# Designing a nanobody against HPr, one step at a time

Target, the bacterial phosphocarrier protein HPr: MSYTFEAVIKNKLGIHARIAALLVKTVNKYDAEAYIVFHGDKVNIKHLIDVISLSITQNSVVEINIYGKEAAQCSEELQQLIENSFGEMS
Starting binder, a nanobody of 118 residues: QVQLQESGGGLVQPGGSLRLSCAASGSVDRIKMMGWYRQVPGKERELVATIASEVNKLFADSARGRFTISRGNAKNTVYLQMNNLKPEDTAVYYCWSSERGRITDKTWGQGTQVTVSS

Predicted starting complex, target first:
């Protein structure tokens, strides 16, 4: 099963170390693989340093691709986290 | 409590279009996300599309490019525009909604039949 979504990163600090770690933790809950795409670069979300290196800032548009047996559940949780600005100030 | 009512299903030829609607009533102020699952008899429900906001939308890759999802002005109605329909899109389509922080506790509608047949 595979899913794709686009979302706007709304929190003021963008994808910094805490957010990258939260994304890794979230994906690890599921039998799924997830990739984040930004400005033509595609990285595995489980690779924390690569995610940080994308330098995703506030108001950036990202695409996320999710694959696997639990891809639907993983996708829904990732979507909710991003919509809630990862619990950070926007 | 939230109640969901789907409409817009029906019989359509391959390549045709349908627009599904889902109206939420009751305690709608707590709804964070809405979307659509579909089910073919004898198979598990499959996530089709989810909307959290106009800038945060998810699609199954099988539907991406053919389906669009949007919310109505009052934010308690969701629409699924289905274009270029194929026989494999034949299913019962279920609207769902969830509250903030309760993604696994979905509220479901009764379903609307979509049949794509030549």
């Amino acid at each position: 099963m595979s899913y794709t979504f686009e979302a706007v990163i709304k929190n003021k600090l963008g994808i910094h170390a805490r957010i990258a770690a939260l994304l890794v933790k979230t994906v690890n809950k599921y039998d799924a693989e997830a990739y984040i795409v930004f400005h033509g670069d595609k990285v595995n979300i489980k690779h924390l340093i690569d995610v940080i290196s994308l330098s995703i800032t506030q108001n950036s548009v990202v695409e996320i691709n999710i694959y696997g047996k639990e891809a639907a559940q993983c996708s829904e949780e990732l979507q909710q986290l991003i919509e809630n600005s990862f619990g950070e100030m926007s | 409590q939230v109640q969901l009512q789907e409409s817009g299903g029906g019989l359509v030829q391959p390549g045709g279009s349908l627009r599904l609607s889902c109206a939420a009533s009751g305690s709608v102020d707590r709804i964070k996300m809405m979307g659509w699952y579909r089910q073919v008899p004898g198979k598990e429900r499959e996530l089709v599309a989810t909307i959290a906001s106009e800038v945060n939308k998810l699609f199954a890759d099988s539907a991406r490019g053919r389906f669009t999802i949007s919310r109505g002005n009052a934010k308690n109605t969701v629409y699924l525009q289905m274009n270029n329909l194929k026989p494999e899109d034949t299913a019962v389509y279920y609207c769902w909604s969830s509250e903030r922080g309760r993604i696994t506790d979905k509220t479901w509608g009764q379903g609307t039949q979509v049949t794509v047949s030549s």

HPr is a small protein that relays phosphate in the bacterial sugar-uptake system. Binder residues are numbered sequentially along the chain shown. The structures here are models, and whether a mutation helps, hurts or leaves binding unchanged was judged by computation, not by experiment.

The modelled site on HPr has two parts. One is a strand edge, Ser2 to Val8, where the binder's Val55, Lys57, Phe59 and Asp61 pair backbone to backbone with Val8, Glu6, Thr4 and Ser2. The other is a helical surface rich in acids and amides: Glu76, Gln79, Gln80, Glu83 and Asn84. Binder Leu58 sits among Tyr3, Phe5 and Ser75, while Lys106 forms a salt bridge with Glu76.

Each step below mutates the reference, which is the best design so far. A mutation is carried forward only if the new design is predicted to be better.

## Step 1: V55I + K57R + L58R

All three positions lie in CDR2, along HPr's strand edge. In the reference, Val55 and Lys57 pair with the backbones of Val8 and Glu6, and Val55 also packs against Val8. Leu58 nestles against Tyr3, Phe5 and Ser75.

The triple mutant is predicted to bind far worse, so the starting design remains the reference. The model finds no placement it can trust, leaving no new contacts to read. A plausible culprit is L58R, which puts a charge where a greasy side chain met two aromatic rings, but the three mutations were not separated.

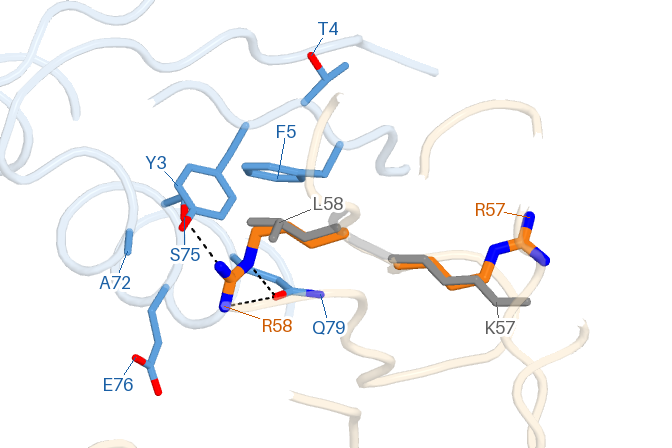
L58R and K57R near HPr's Tyr3, Phe5 and Glu6's neighbour Thr4, with the old side chains in gray, the new ones in orange and the target's residues in blue. These views use one predicted model apiece and draw its polar contacts as dashes; some don't hold up in repeat predictions, and the text doesn't count them.

## Step 2: A52S + S53R + I103H

Ala52 packs against Gln79 and Glu83, and its neighbour Ser53 hydrogen-bonds to Glu83. In CDR3, Ile103 rests on Glu76.

The modelled interface deteriorates, and the reference stays. Ser52 gains a hydrogen bond to Glu83, but Arg53 only grazes that acid despite its opposite charge, and His103 hardly meets Glu76. Nearby, Glu54 picks up a salt bridge with HPr's Lys10, while Val55 no longer packs on Val8. The new polar contacts perhaps fail to repay the packing that is lost.

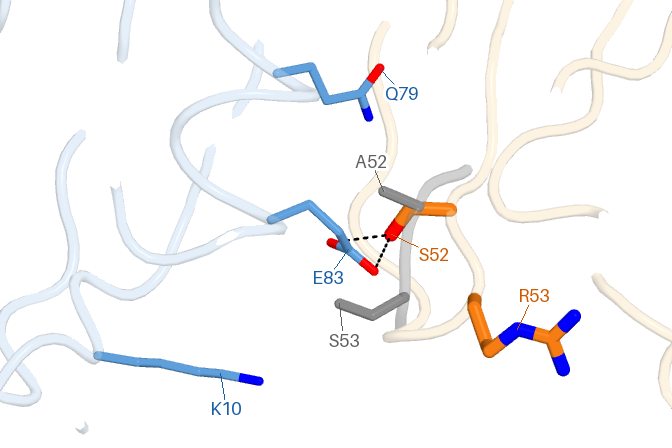
A52S and S53R beside HPr's Lys10, Gln79 and Glu83.

## Step 3: I51L + V55I + K106I

Ile51 makes only slight contact with Gln79. Val55 pairs with and packs on Val8, and Lys106 holds its salt bridge to Glu76.

Predicted affinity is much lower, and the reference is unchanged. Again the model offers no reliable pose. K106I removes the positive charge that faced Glu76, which may account for part of the loss; the two swaps between greasy residues are milder on paper, but their share is unknown.

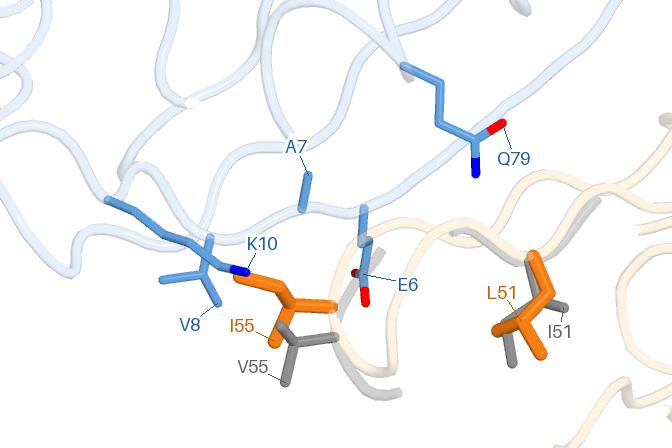
V55I and I51L, laid onto the earlier design's pose, near HPr's Val8 and Gln79.

## Step 4: K32H + V55Y + R100E

Lys32 in CDR1 has no lasting contact with HPr, and Arg100 in CDR3 just brushes Gln80. Val55 has its usual pairing and packing with Val8.

This combination is predicted to bind better, and all three mutations enter the reference. His32 now packs on Glu83 and hydrogen-bonds to Asn84; Glu100 also packs on and hydrogen-bonds to Asn84. Tyr55 keeps both of valine's contacts with Val8. The gain may come from the new polar contacts around Asn84, though the step cannot say which mutation matters most.

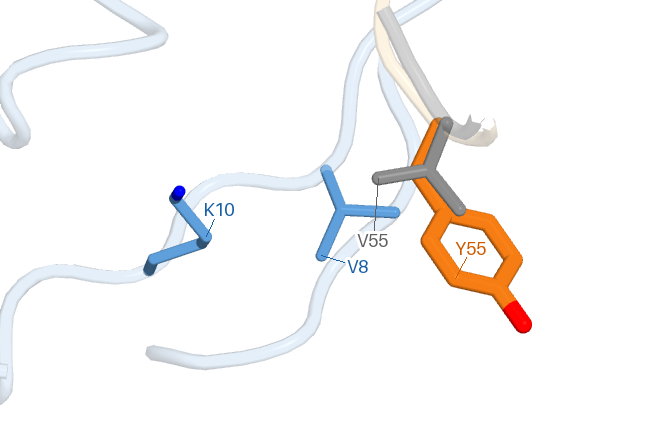
V55Y beside HPr's Val8 and Lys10.

## Step 5: T104G

This single mutation is in CDR3, where Thr104 has no steady contact with the target.

The modelled interface improves, and Gly104 joins the reference. The glycine itself scarcely touches Glu76, but contacts shift around it. His32 now packs on Gln80, Met33 on Glu76 and Leu58 on Gln79, while Tyr37 loses its hydrogen bond to Glu76 and Leu47 gives up its backbone hydrogen bond to Tyr3 and its packing on Glu76. With no side chain, glycine may let the loop settle differently.

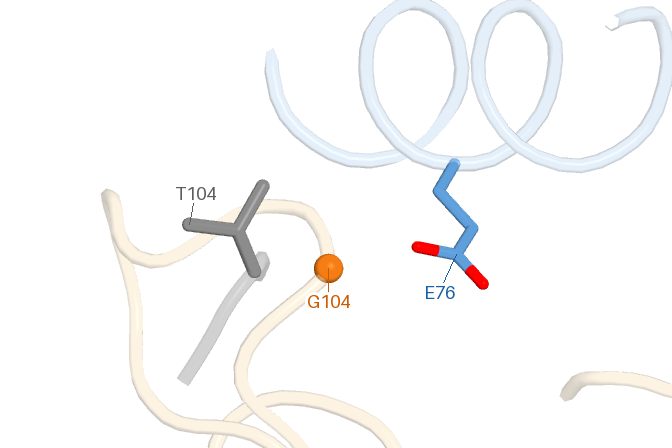
T104G next to HPr's Glu76.

## Step 6: A52V + Y55V + R102Q

In the current reference, Ala52 packs on Glu83, Tyr55 pairs with and packs on Val8, and Arg102 lies at the fringe of Gln80. Y55V restores the starting residue.

Predicted affinity is higher, so the three mutations are kept. Val52 reaches both Gln79 and Glu83, and Gln102 forms a backbone hydrogen bond to Gln80. Val55 still packs on Val8 but loses its backbone pairing, and Leu58 no longer packs on Ser75. The larger side chain at 52 probably helps by covering more of the helix, although its effect is not isolated.

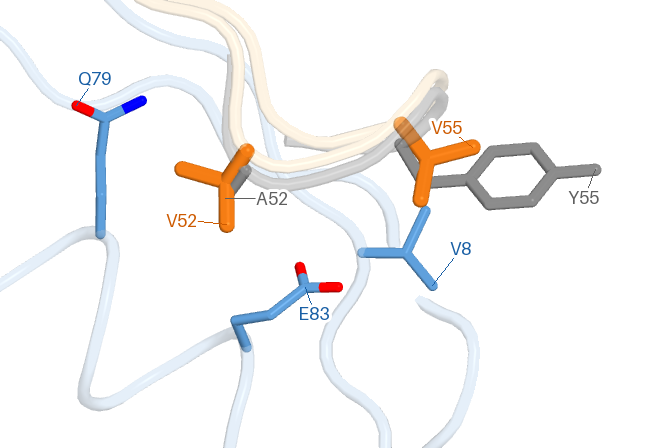
Y55V and A52V near HPr's Val8, Gln79 and Glu83.

## Step 7: H32N + G101Q + I103V

His32 packs on Gln80, Gly101 makes a backbone hydrogen bond to the same residue, and Ile103 packs across Gln73, Glu76 and Glu77.

The variant is predicted to bind worse, and the reference holds. Asn32 swaps packing for a hydrogen bond to Gln80. Gln101 has no lasting contact, the backbone hydrogen bonds of Gln102 and Gly104 disappear too, and Val103 no longer reaches Glu77. Small gains by Leu58 and Trp96 do not compensate. Losing these backbone bonds in CDR3 is a likely reason.

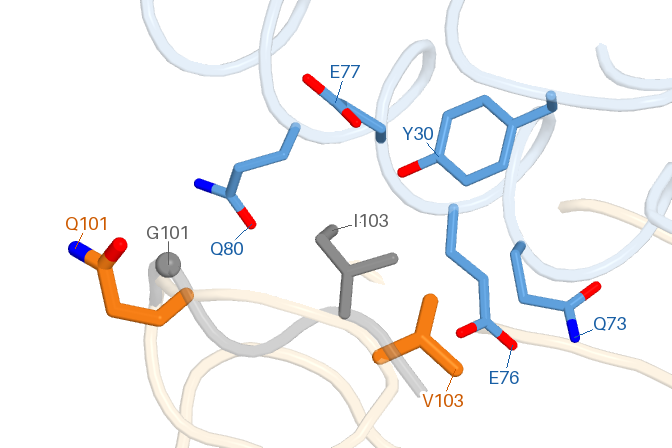
I103V and G101Q around HPr's Gln73, Glu76, Glu77 and Gln80.

## Step 8: V52A + E100Q + G104N

Val52 packs on Gln79 and Glu83. Glu100 lightly touches Gln80 and Asn84, and Gly104 has a backbone hydrogen bond to Glu76.

The modelled interface deteriorates sharply, and nothing is carried forward. Ala52 keeps Glu83 but loses Gln79; Asn104 has no steady contact. Gln100 does gain a hydrogen bond to Asn84, and Tyr37 and Leu47 recover contacts, yet His32 and Met33 lose packing on the helix. Alanine's smaller size is one plausible factor among several.

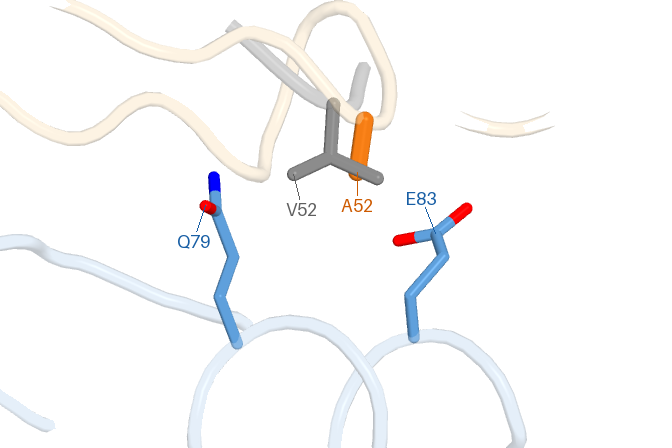
V52A beside HPr's Gln79 and Glu83.

## Step 9: V52D + L58V + I103V

Val52 covers Gln79 and Glu83, Leu58 packs on Tyr3, Phe5 and Gln79, and Ile103 spans Gln73, Glu76 and Glu77.

The design is predicted to bind much worse, leaving the reference in place. Asp52 hydrogen-bonds to Gln79 but sits close to Glu83, another negative charge. Val58 loses Gln79, and Val103 packs on Glu76 and Gln80 instead of the original trio. Repulsion between the two acids probably contributes, alongside the two trimmed side chains.

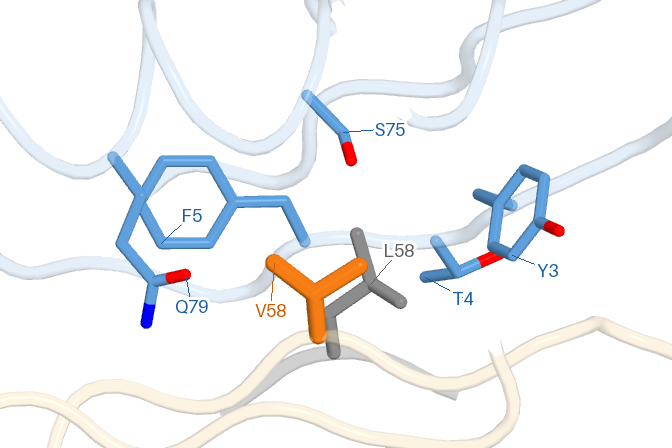
L58V near HPr's Tyr3, Phe5 and Gln79.

## Step 10: V52I + F59Y + I103V

Val52 and Ile103 have the contacts just described. Phe59 pairs with the backbone of Thr4.

Predicted affinity falls by a wide margin, and the reference survives. Ile52 adds Gln80 to its contacts, and Tyr59 retains the backbone pairing. Val103, however, now packs only on Glu77, and the contacts of Ser53 with Glu83, Asn56 with Ala7 and Lys57 with Glu6 are lost. The shorter side chain at 103 may be part of the problem, but three mutations are tangled here.

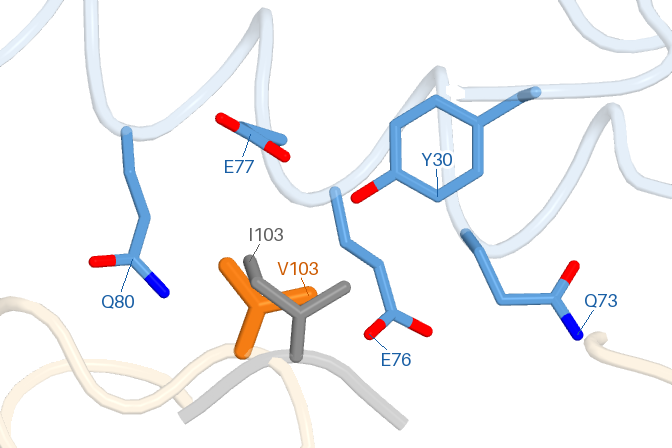
I103V near HPr's Gln73, Glu76, Glu77 and Gln80.

## Step 11: V52I

Here the change at 52 is tested alone, starting from Val52 on Gln79 and Glu83.

On its own, it is predicted to bind worse, and valine stays. Ile52 again reaches Gln80 as well, but Ser53 loses its hydrogen bond to Glu83 and Asn56 its packing on Ala7. The extra bulk perhaps disturbs its neighbours, so more contact at one residue does not mean a better interface.

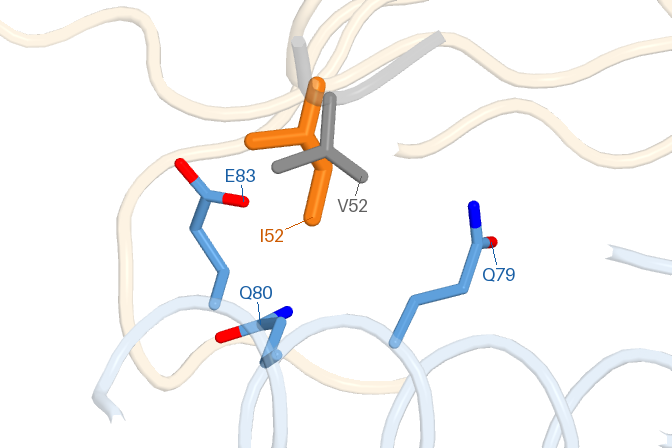
V52I against HPr's Gln79, Gln80 and Glu83.

## Step 12: V52N + L58Y + G104S

Val52 packs on the helix, Leu58 on Tyr3, Phe5 and Gln79, and Gly104 hydrogen-bonds through its backbone to Glu76.

The modelled interface is far worse, and the reference does not move. No dependable pose emerges, so contacts cannot explain the result. Replacing greasy Val52 with polar asparagine may hurt, but so may the other two mutations.

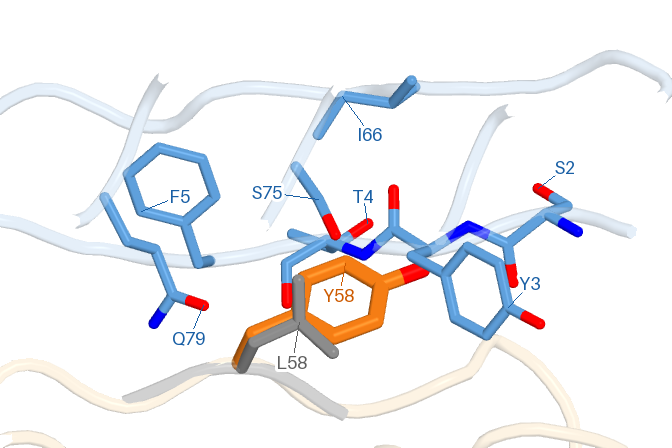
L58Y, laid onto the earlier design's pose, near HPr's Tyr3, Phe5 and Gln79.

## Step 13: M33D + T50H + G104L

Met33 packs on Glu76, Gln79 and Gln80, Thr50 packs on Gln79, and Gly104 has its backbone bond to Glu76.

This variant is predicted to bind far worse and is set aside. The model cannot place it with confidence. M33D brings a negative charge to a surface that already holds Glu76, a likely source of trouble, though its share is not isolated.

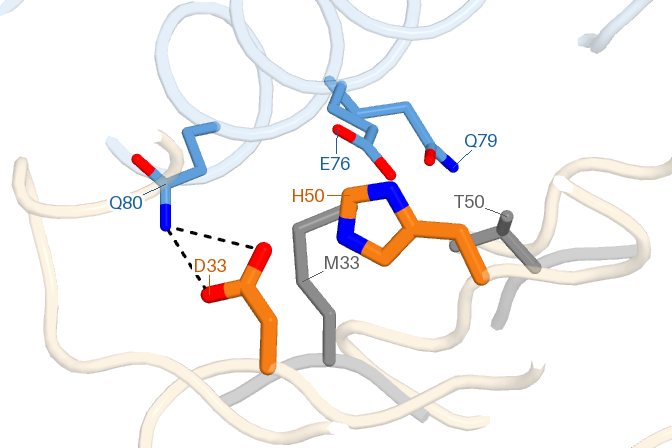
M33D and T50H beside HPr's Glu76, Gln79 and Gln80.

## Step 14: V55L + N56D + G101V

Val55 packs on Val8. Asn56 is busy: it packs on Ala7 and Gln79 and hydrogen-bonds to Gln79, including its backbone, and to Glu83. Gly101 bonds to Gln80 through its backbone.

Predicted affinity is much lower, and the reference remains. Leu55 has only a faint contact with Glu6. Asp56 keeps a hydrogen bond to Gln79 but now places like charge near Glu83, while Val101 packs on Gln80. Exchanging a neutral amide for an acid is the likeliest single cause, but not a proven one.

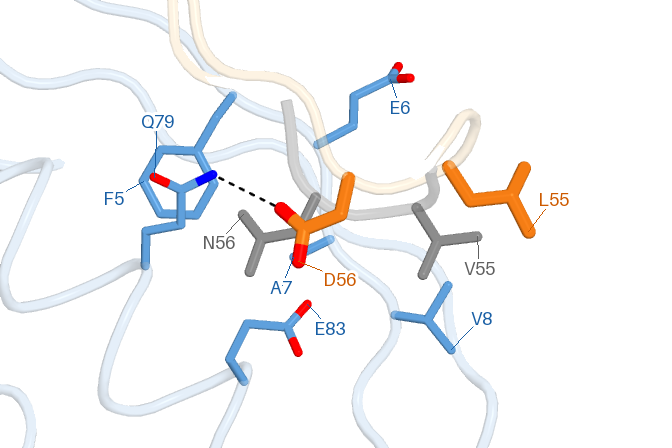
N56D and V55L near HPr's Ala7, Val8, Gln79 and Glu83.

## Step 15: V52T + S53D + G101N

Val52 packs on Gln79 and Glu83, Ser53 hydrogen-bonds to Glu83, and Gly101 bonds to Gln80 through its backbone.

The interface is modelled as much poorer, so all three mutations are dropped. Thr52 keeps valine's packing and even adds a hydrogen bond to Glu83. Asp53, by contrast, barely meets that residue, and Asn101 has only weak contact with Gln80 and Asn84. An acid at 53 facing Glu83 probably costs more than the threonine gains.

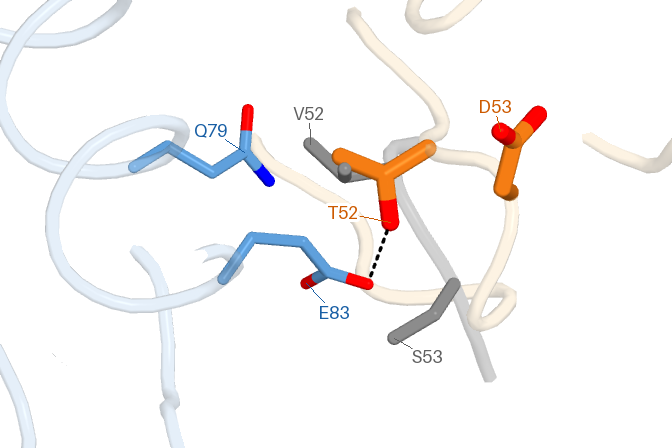
V52T and S53D beside HPr's Gln79 and Glu83.

## Step 16: G101V

Gly101 is now changed alone; its contact is the backbone hydrogen bond to Gln80.

The mutant is predicted to bind worse, and glycine is retained. Val101 has no steady contact, and Gln102 loses its own backbone bond to Gln80. Leu58 gains packing on Ser75 and Ile103 on Gln80, without rescuing the design. A side chain at 101 may hinder the loop from keeping its backbone bonds.

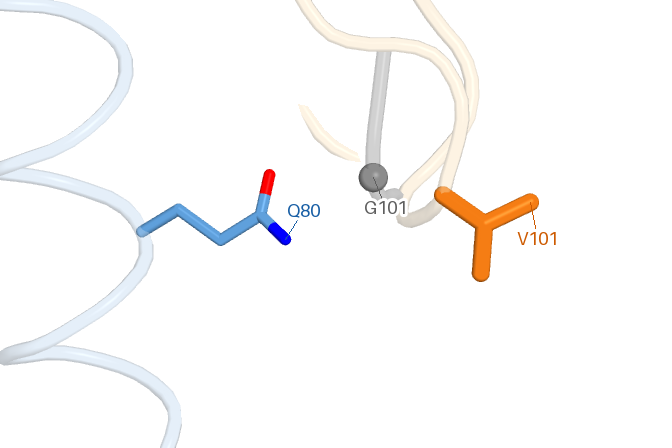
G101V near HPr's Gln80.

## The final design

The best design is the reference set at step 6, and it is predicted to bind far better than the start. It differs by K32H, A52V, R100E, R102Q and T104G.

Final binder: QVQLQESGGGLVQPGGSLRLSCAASGSVDRIHMMGWYRQVPGKERELVATIVSEVNKLFADSARGRFTISRGNAKNTVYLQMNNLKPEDTAVYYCWSSEEGQIGDKTWGQGTQVTVSS

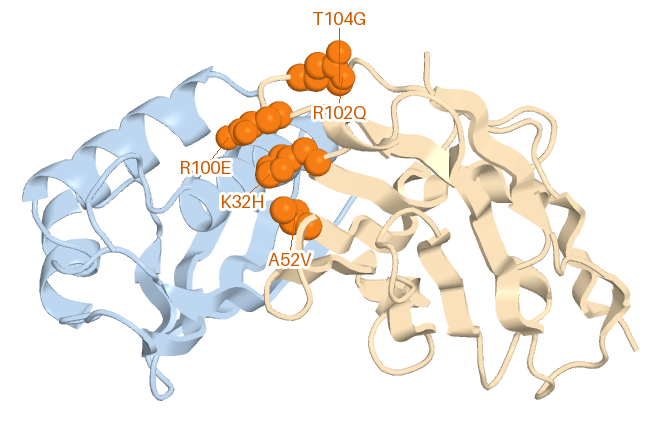
The whole final complex, with HPr in pale blue, the binder in pale orange and the side chains that differ from the start as orange spheres.

## What this target wants from a binder

The predictions favor a binder that joins HPr's strand edge and covers the neighbouring helix with compact, mostly uncharged side chains. Along the strand, Lys57, Phe59 and Asp61 supply backbone pairing, and Leu58 fills the greasy spot by Tyr3 and Phe5. Arginine, valine and tyrosine at 58 all appeared in much worse designs, though always with other mutations.

On the helix, position 52 favors valine. Isoleucine is worse even alone, and the smaller or polar replacements fared poorly in company. Met33, Ser53 and Asn56 are best left as they are: designs with an acid at any of them were far worse, as expected beside Glu76 and Glu83. A positive charge is not a cure-all either, since arginine at 53 came with a loss. Lys106, paired with Glu76, looks worth keeping.

In CDR3, the predictions favor glycine at 104 and 101, each backed by a single mutation, and isoleucine at 103, where histidine and valine came only in losing combinations. Position 55 is less settled, because valine and tyrosine each arrived in an improved design. The benefits of His32, Glu100 and Gln102 are likewise tied to the mutations that came with them.